Biochemist: The target is an SDR family NAD(P)-dependent oxidoreductase from Enterobacteriaceae, possibly just one domain of it.

Target sequence: MKLDLTGKVAVVSGSTSGIGQGIAAGLAKAGATVVVVGRKQRGVDDSMAAIATQTPTASLRGVVADLSTEDGVAALIAAVPT

Starting antibody Fv, numbered sequentially along each chain: VH: EVQLVESGGGLVQPGGSLRLSCAASGFTISFDAMSWVRQAPGKGLEWVSLIYIGGDTDYADSVKGRFIISRDNSKNTLYLQMNSLRAEDTAVYYCARDLNYKGFAVWGQGTTVTVSS VL: DIQLTQSPSFLSASVGDRVTITCRASQGILIFLAWYQQKPGKAPKLLIYGVSYLQSGVPSRFSGSGSGTEFKLTISSLQPEDFATYYCQQVYRSSSQTFGQGTRLEIK

Computed backbone of the complex, before any changes:
Amino acid sequence: MKLDLTGKVAVVSGSTSGIGQGIAAGLAKAGATVVVVGRKQRGVDDSMAAIATQTPTASLRGVVADLSTEDGVAALIAAVPT
Amino acid sequence: EVQLVESGGGLVQPGGSLRLSCAASGFTISFDAMSWVRQAPGKGLEWVSLIYIGGDTDYADSVKGRFIISRDNSKNTLYLQMNSLRAEDTAVYYCARDLNYKGFAVWGQGTTVTVSS
Amino acid sequence: DIQLTQSPSFLSASVGDRVTITCRASQGILIFLAWYQQKPGKAPKLLIYGVSYLQSGVPSRFSGSGSGTEFKLTISSLQPEDFATYYCQQVYRSSSQTFGQGTRLEIK
Repeated sequence: MKLDLTGKVAVVSGSTSGIGQGIAAGLAKAGATVVVVGRKQRGVDDSMAAIATQTPTASLRGVVADLSTEDGVAALIAAVPT
Repeated sequence: EVQLVESGGGLVQPGGSLRLSCAASGFTISFDAMSWVRQAPGKGLEWVSLIYIGGDTDYADSVKGRFIISRDNSKNTLYLQMNSLRAEDTAVYYCARDLNYKGFAVWGQGTTVTVSS
Repeated sequence: DIQLTQSPSFLSASVGDRVTITCRASQGILIFLAWYQQKPGKAPKLLIYGVSYLQSGVPSRFSGSGSGTEFKLTISSLQPEDFATYYCQQVYRSSSQTFGQGTRLEIK
């Protein structure tokens, strides 16, 4: 089965490492615009670089937000297309 | 149609200030990182500043502490506040949609800043 | 900062020629290299991103190659509209992006 997520936007929490990064990479390879979320810009940049190295045509956006706080969740929502 | 249009350039004395604007259309400015790039007369391109999607900023060392990048989402407009201007800041200033590893696919036409006594 | 050095700085060539411009980085930048074309009085135009991926609308006579610290832009058969200045850019460090000094390609 081949997924085509072109035109979709996916937000992946915990996407700067581990299983979350793998999920973000898979969604990007399927054509989604993937929002990589992390607490620090360096972690977001490193994750985007890892995904882009494997799939340079991927559509990625990086957002720094602390999703353990209400302010961080609000910042992410404001930064993502509705 | 995706467009960026810079404005606000002009002649200014050393030590003066100037604010550049970059009006965006065809996309929402807060959903992408945005950069300013400048080009001195007869010289190459120099990256100046970046505002990230989340609002954090970074600056080239040559302008850090003097320039402030910002945006007004209600006007879909990016700004560059330039303070303590020097002769070496004389350049055409471009705004660009910064897609990170995918490069800068959309540029404005540029606005000229001349810093001269 | 990561310095990008282009060679040659100036190149004279004829329509139909194959030309290659080299961009060398002071340290490894993985695949985070882009190429731009700029004509006098105009904004730069993105040609290639990710070392070798053509931007939409760019003619297939443009190609990119390289890895690590050495990258090349090749134009397989020059056309009259290709006479311009070309810049490489690294985006490996988002916080301190840099451009090469440029290569001016002129008609012989």

Structural biologist: Every structure and binding outcome here is a computed prediction rather than a measurement.

Biochemist: The first step combines VH D32I and Y101V. Any binding penalty?

Structural biologist: Yes, a large predicted penalty, and the variant cannot be placed reliably on the target. In the starting design, VH Asp32 forms a salt bridge with target Arg61, while VH Tyr101 hydrogen-bonds to the backbone of target Ala58 and Leu60. Isoleucine and valine side chains can do neither, though either loss could be responsible. The start remains the working design.

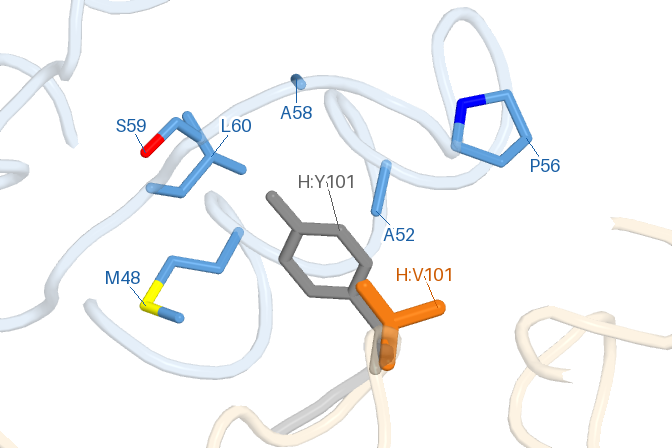
VH Y101V overlaid on the earlier pose near target Ala52, Ala58 and Leu60, with the old side chain gray, the new one orange and target residues blue. Each close-up shows one of several predicted models, with close polar atoms joined by dashes; the description keeps to bonds found in a majority of the models.

Biochemist: With VH F31W and VL F32L, does the binder become less sticky?

Structural biologist: No, it is predicted to become stickier, and this becomes the working design. VH Trp31 keeps the backbone hydrogen bond to target Arg61 but lacks phenylalanine's contacts with Ala79, Val80 and Pro81 here. VL Leu32 adds target Ala52 to the existing Ala49 contact, and VH Tyr101 now meets target Met48. Leucine may fit those small helical residues better, but neither replacement is isolated.

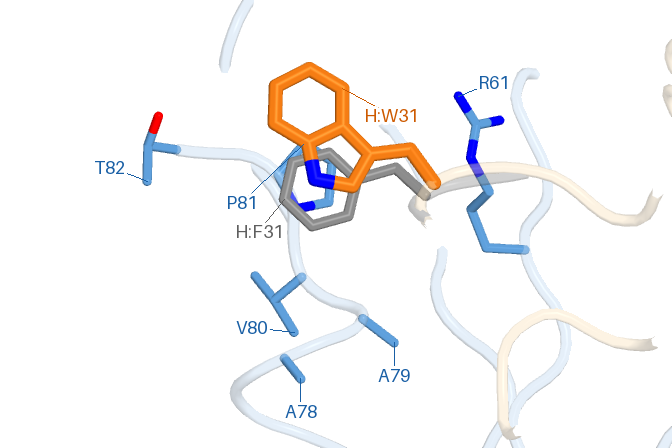
VH F31W beside target Arg61, Ala79, Val80 and Pro81.

Biochemist: Should VH W31T with N100W keep, gain or lose binding?

Structural biologist: It is likely to lose binding, so both are dropped. VH Thr31 retains the backbone bond to target Arg61. In CDR-H3, Trp100 extends asparagine's contact with target Met48 to Asp45 and Ala49, while VH Tyr101 leaves Met48 for Pro56. The bulky ring may displace its neighbor, though the smaller residue at VH 31 could also matter.

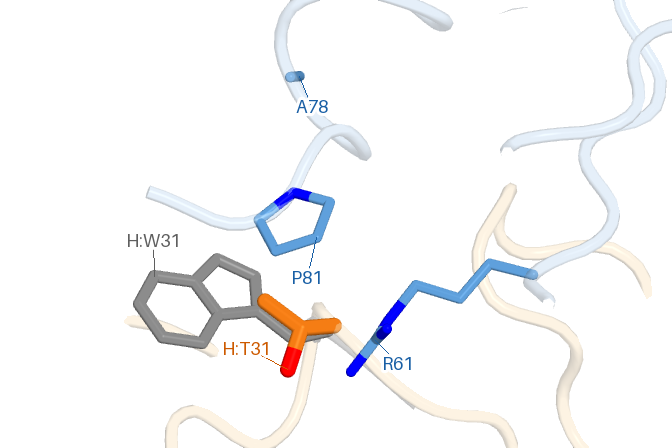
VH W31T near target Arg61, Ala78 and Pro81.

Biochemist: Does VL Y92V weaken the interaction?

Structural biologist: No, the modelled interaction is essentially unaffected. Neither residue makes a steady target contact from this CDR-L3 position, which probably explains the tolerance. VL Arg93 gains contact with target Asp45, and VH Tyr101 loses Met48. The working design keeps its tyrosine.

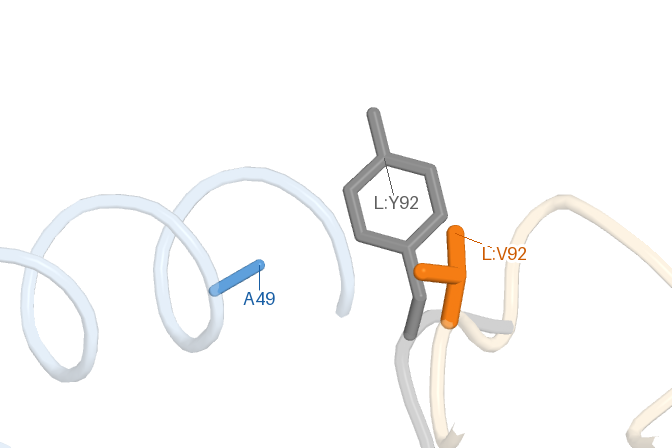
VL Y92V near target Ala49.

Biochemist: True or false: VH Y52L with VL L32A makes a weaker binder.

Structural biologist: True, much weaker in the prediction, with no dependable binding arrangement. VH Tyr52 normally rests against target Gln41, and VL Leu32 against target Ala49 and Ala52. Shrinking both may remove support at both ends of that helical stretch. Neither replacement stays.

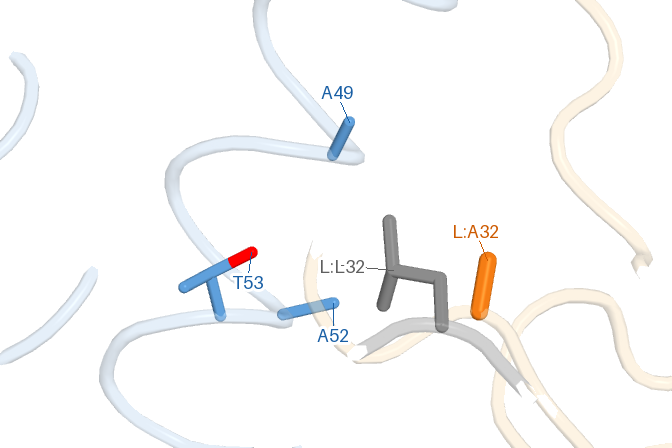
VL L32A overlaid on the earlier pose, facing target Ala49, Ala52 and Thr53.

Biochemist: Any binding penalty from VH Y101Q?

Structural biologist: None; it brings a predicted bonus and joins the working design. VH Tyr101 lies along target Met48, Ala49 and Ala52, bonding to the Asp45 backbone. Glutamine keeps Ala52 but hydrogen-bonds to the backbone of Pro56 and Ala58, and VH Asn100 gains a bond to the target's Leu60 backbone. I infer that a slim, flexible amide suits this loop's exposed backbone groups.

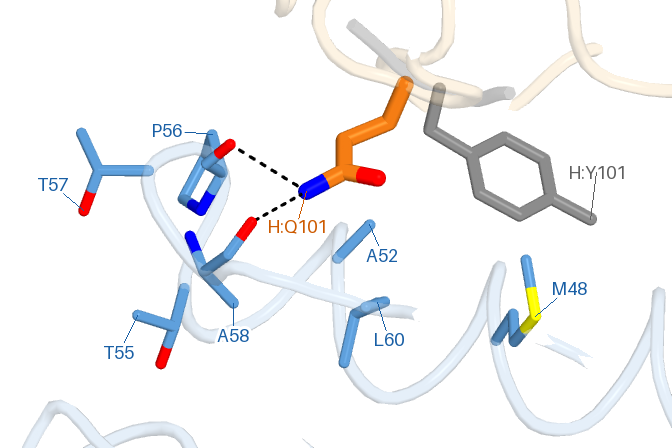
VH Y101Q among target Ala52, Pro56, Ala58 and Leu60.

Biochemist: Does the variant with VL I31F and R93Y become less sticky?

Structural biologist: Yes, it is predicted to be less sticky, and is set aside. VL Ile31 touches target Thr53 and Pro56; phenylalanine keeps only Thr53. VL Tyr93 swaps a like-charge encounter with target Arg42 for a hydrogen bond, but gives up arginine's salt bridge to Asp46. New bonds from VL Tyr92 to target Asp46 and VL Ser94 to target Asp45 apparently do not compensate.

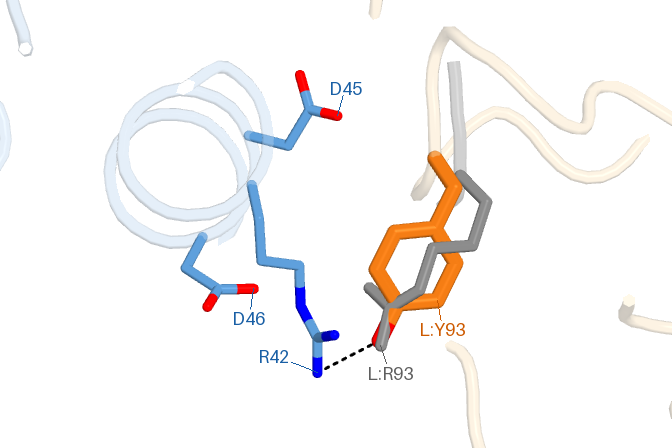
VL R93Y beside target Arg42, Asp45 and Asp46.

Biochemist: Is VH K102Y with VL G50T expected to keep, gain or lose binding?

Structural biologist: It is expected to lose binding, so the working design stands. VH Lys102 bonds to the target's Thr57 backbone; tyrosine shifts to Ala58 and also touches Leu60. VL Thr50 reaches target Pro56, where glycine has no steady contact. However, VH Asn100 and Gln101 lose their bonds to target Leu60 and Pro56, so the added bulk may disturb CDR-H3's fit.

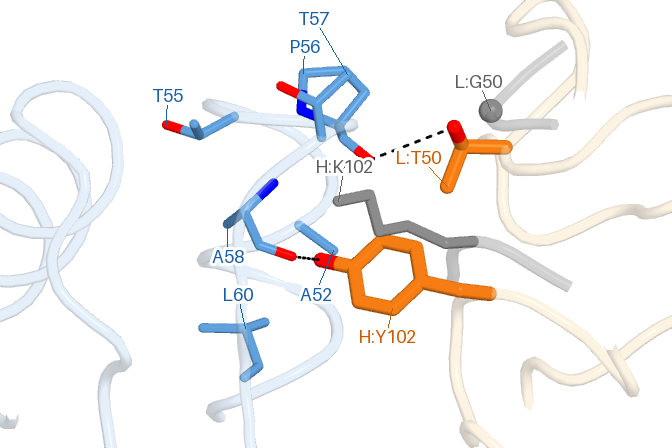
VH K102Y and VL G50T around target Pro56, Thr57, Ala58 and Leu60.

Biochemist: Does VH W31F with VL R93Y weaken the interaction?

Structural biologist: No, the prediction is essentially unchanged, and neither is adopted. VH Trp31 by now covers target Thr33, Val35, Arg61, Val80 and Pro81; phenylalanine retains only Pro81 and the backbone bond to Arg61. VL Tyr93 makes the same exchange as before. That points toward VL I31F as the earlier liability, although the effects here could be cancelling.

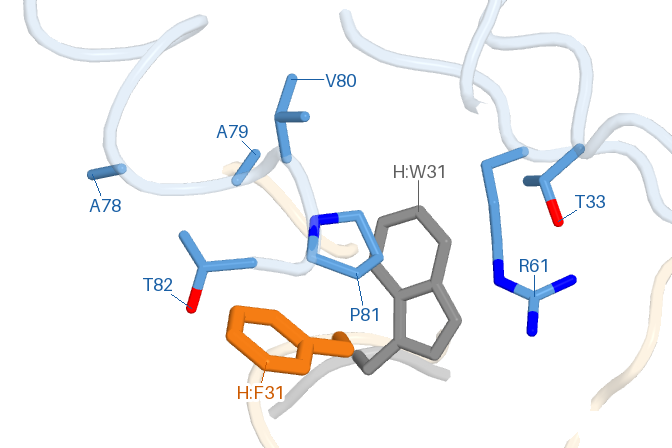
VH W31F near target Thr33, Arg61, Val80 and Pro81.

Biochemist: True or false: VH D56E makes a weaker binder.

Structural biologist: False; its predicted binding hardly shifts. Aspartate has no steady contact from this CDR-H2 position, whereas the longer glutamate reaches target Val64, and VL Ser94 loses its bond to target Asp45. An acidic side chain probably gains little from touching valine. The aspartate stays.

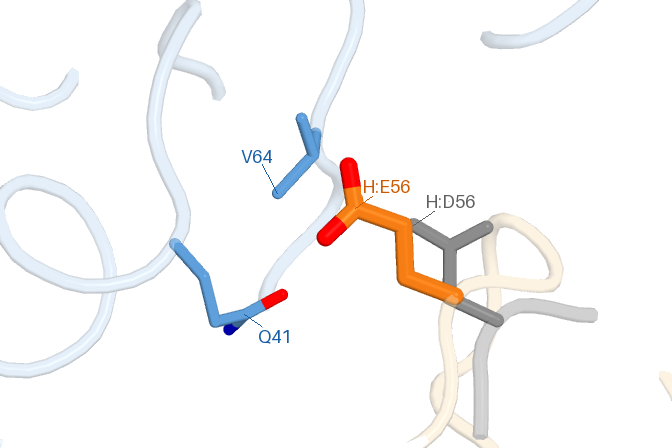
VH D56E near target Gln41 and Val64.

Biochemist: Any binding penalty from VL Y49L?

Structural biologist: Yes, a predicted penalty, so tyrosine stays. This framework residue leans on target Thr57, whereas leucine only grazes Pro56. VH Gln101 moves toward target Met48 and Ala49, losing its bonds to Pro56 and Ala58, and VH Asn100 loses its bond to target Leu60. The ring may help hold the target loop in register with CDR-H3.

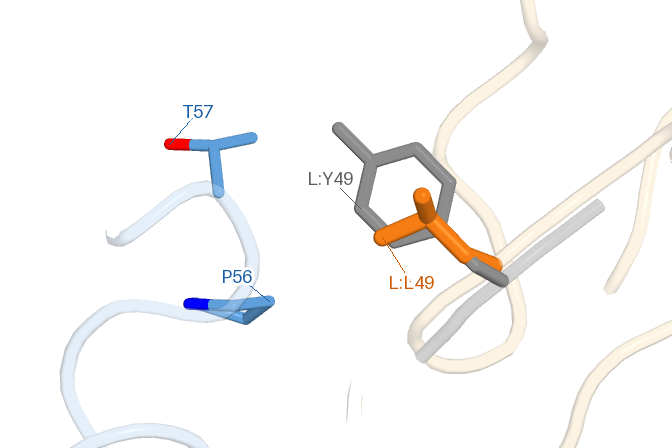
VL Y49L beside target Pro56 and Thr57.

Biochemist: With VL L32I and Y53L, is the binder less sticky?

Structural biologist: Yes, far less by prediction, and both are discarded. VL Ile32 scarcely reaches target Ala49, which leucine contacts, while VL Leu53 preserves tyrosine's contacts with target Pro56 and Thr57. VH Asn100, Gln101 and Lys102 lose bonds to the backbone of target Leu60, Pro56 and Thr57, respectively. Even conservative replacements here seem able to unsettle CDR-H3.

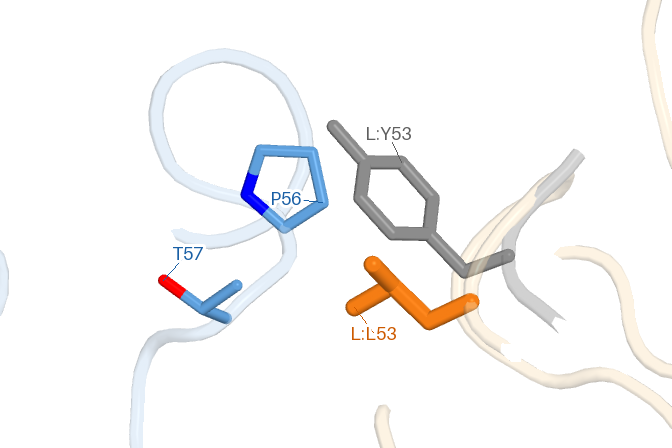
VL Y53L against target Pro56 and Thr57.

Biochemist: Should VH I53A with VL I31L keep, gain or lose binding?

Structural biologist: It is likely to lose a great deal, leaving the working design unchanged. VH Ile53 sits against target Arg61 and Ala79; alanine merely brushes Ala79. VL Leu31 holds neither of isoleucine's contacts with target Thr53 and Pro56. Size probably matters at the first site and branching at the second, but their shares are unknown.

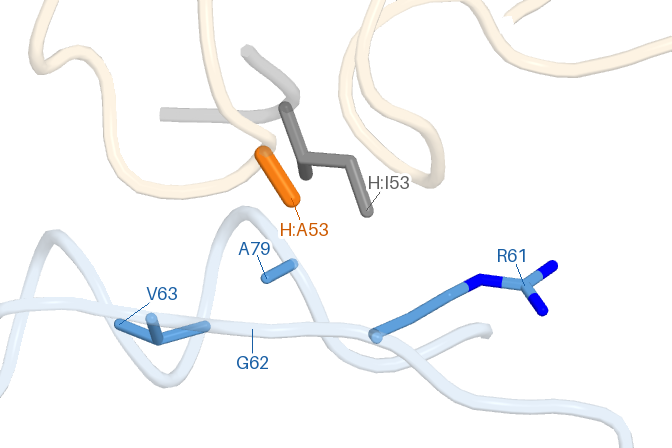
VH I53A near target Arg61, Val63 and Ala79.

Biochemist: Does VH Q101R with VL S94P weaken the interaction?

Structural biologist: No, it is computed to be about the same, and neither is kept. VH Arg101 trades glutamine's bonds to the target loop for one to the Asp45 backbone, touching Ala49 and Ala52. VL Pro94 touches target Asp45 without serine's hydrogen bond. VH 101 apparently accommodates another flexible polar residue, at least in this pairing.

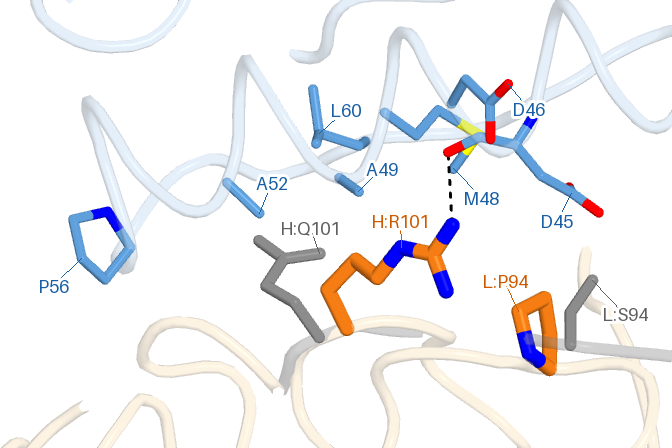
VH Q101R and VL S94P near target Asp45, Ala49, Ala52 and Pro56.

Biochemist: True or false: VH Y52R with D58Y makes a weaker binder.

Structural biologist: False, it is predicted to bind more strongly, and both enter the working design. VH Arg52 forms a salt bridge with target Asp45 and touches Gly62. VH Tyr58, replacing an aspartate with no steady contact, takes over target Gln41 from the old Tyr52. Target Val9, Val63 and Val64 gain contacts, and VH Arg97 no longer sits near the like-charged target Arg61. The pair plausibly adds charge complementarity while preserving an aromatic contact.

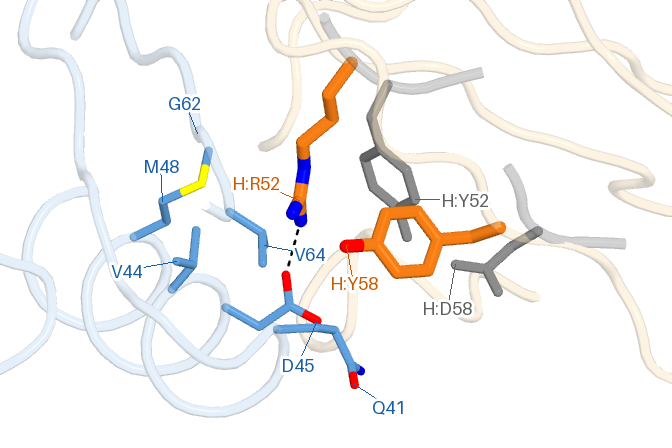
VH Y52R and D58Y near target Gln41, Asp45, Gly62 and Val64.

Biochemist: Which design is best overall?

Structural biologist: That one, carrying VH F31W, Y52R, D58Y and Y101Q with VL F32L. It has a confidently modelled interface and is predicted to bind far better than the start.

Its sequence is: VH: EVQLVESGGGLVQPGGSLRLSCAASGFTISWDAMSWVRQAPGKGLEWVSLIRIGGDTYYADSVKGRFIISRDNSKNTLYLQMNSLRAEDTAVYYCARDLNQKGFAVWGQGTTVTVSS VL: DIQLTQSPSFLSASVGDRVTITCRASQGILILLAWYQQKPGKAPKLLIYGVSYLQSGVPSRFSGSGSGTEFKLTISSLQPEDFATYYCQQVYRSSSQTFGQGTRLEIK

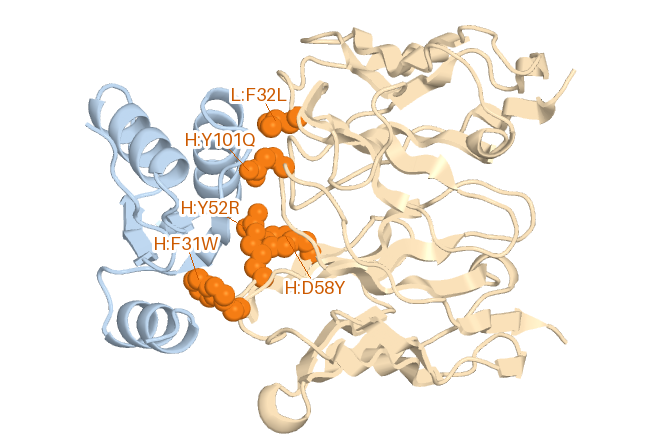
The whole final complex, target pale blue and binder pale orange, with side chains that differ from the start as orange spheres.

Biochemist: What does this target want from a binder?

Structural biologist: Around target Arg61, the predictions favor an aromatic at VH 31, an acid at VH 32 and isoleucine's bulk at VH 53. Along the helix, they favor arginine at VH 52 facing Asp45, tyrosine at VH 58 against Gln41, and leucine at VL 32 against Ala49 and Ala52. The target backbone from Pro56 to Leu60 suits polar partners, namely VH Asn100, Gln101 and Lys102, flanked by VL Ile31, Tyr49 and Tyr53.

They disfavor bulky rings at VH 100 or 102, trimming the nonpolar supports, and assuming leucine and isoleucine are interchangeable. Extra contacts seem to help little when CDR-H3 loses its hydrogen bonds to the target backbone. Most of these preferences come from paired replacements; only the predicted gain from VH Y101Q and loss from VL Y49L are isolated.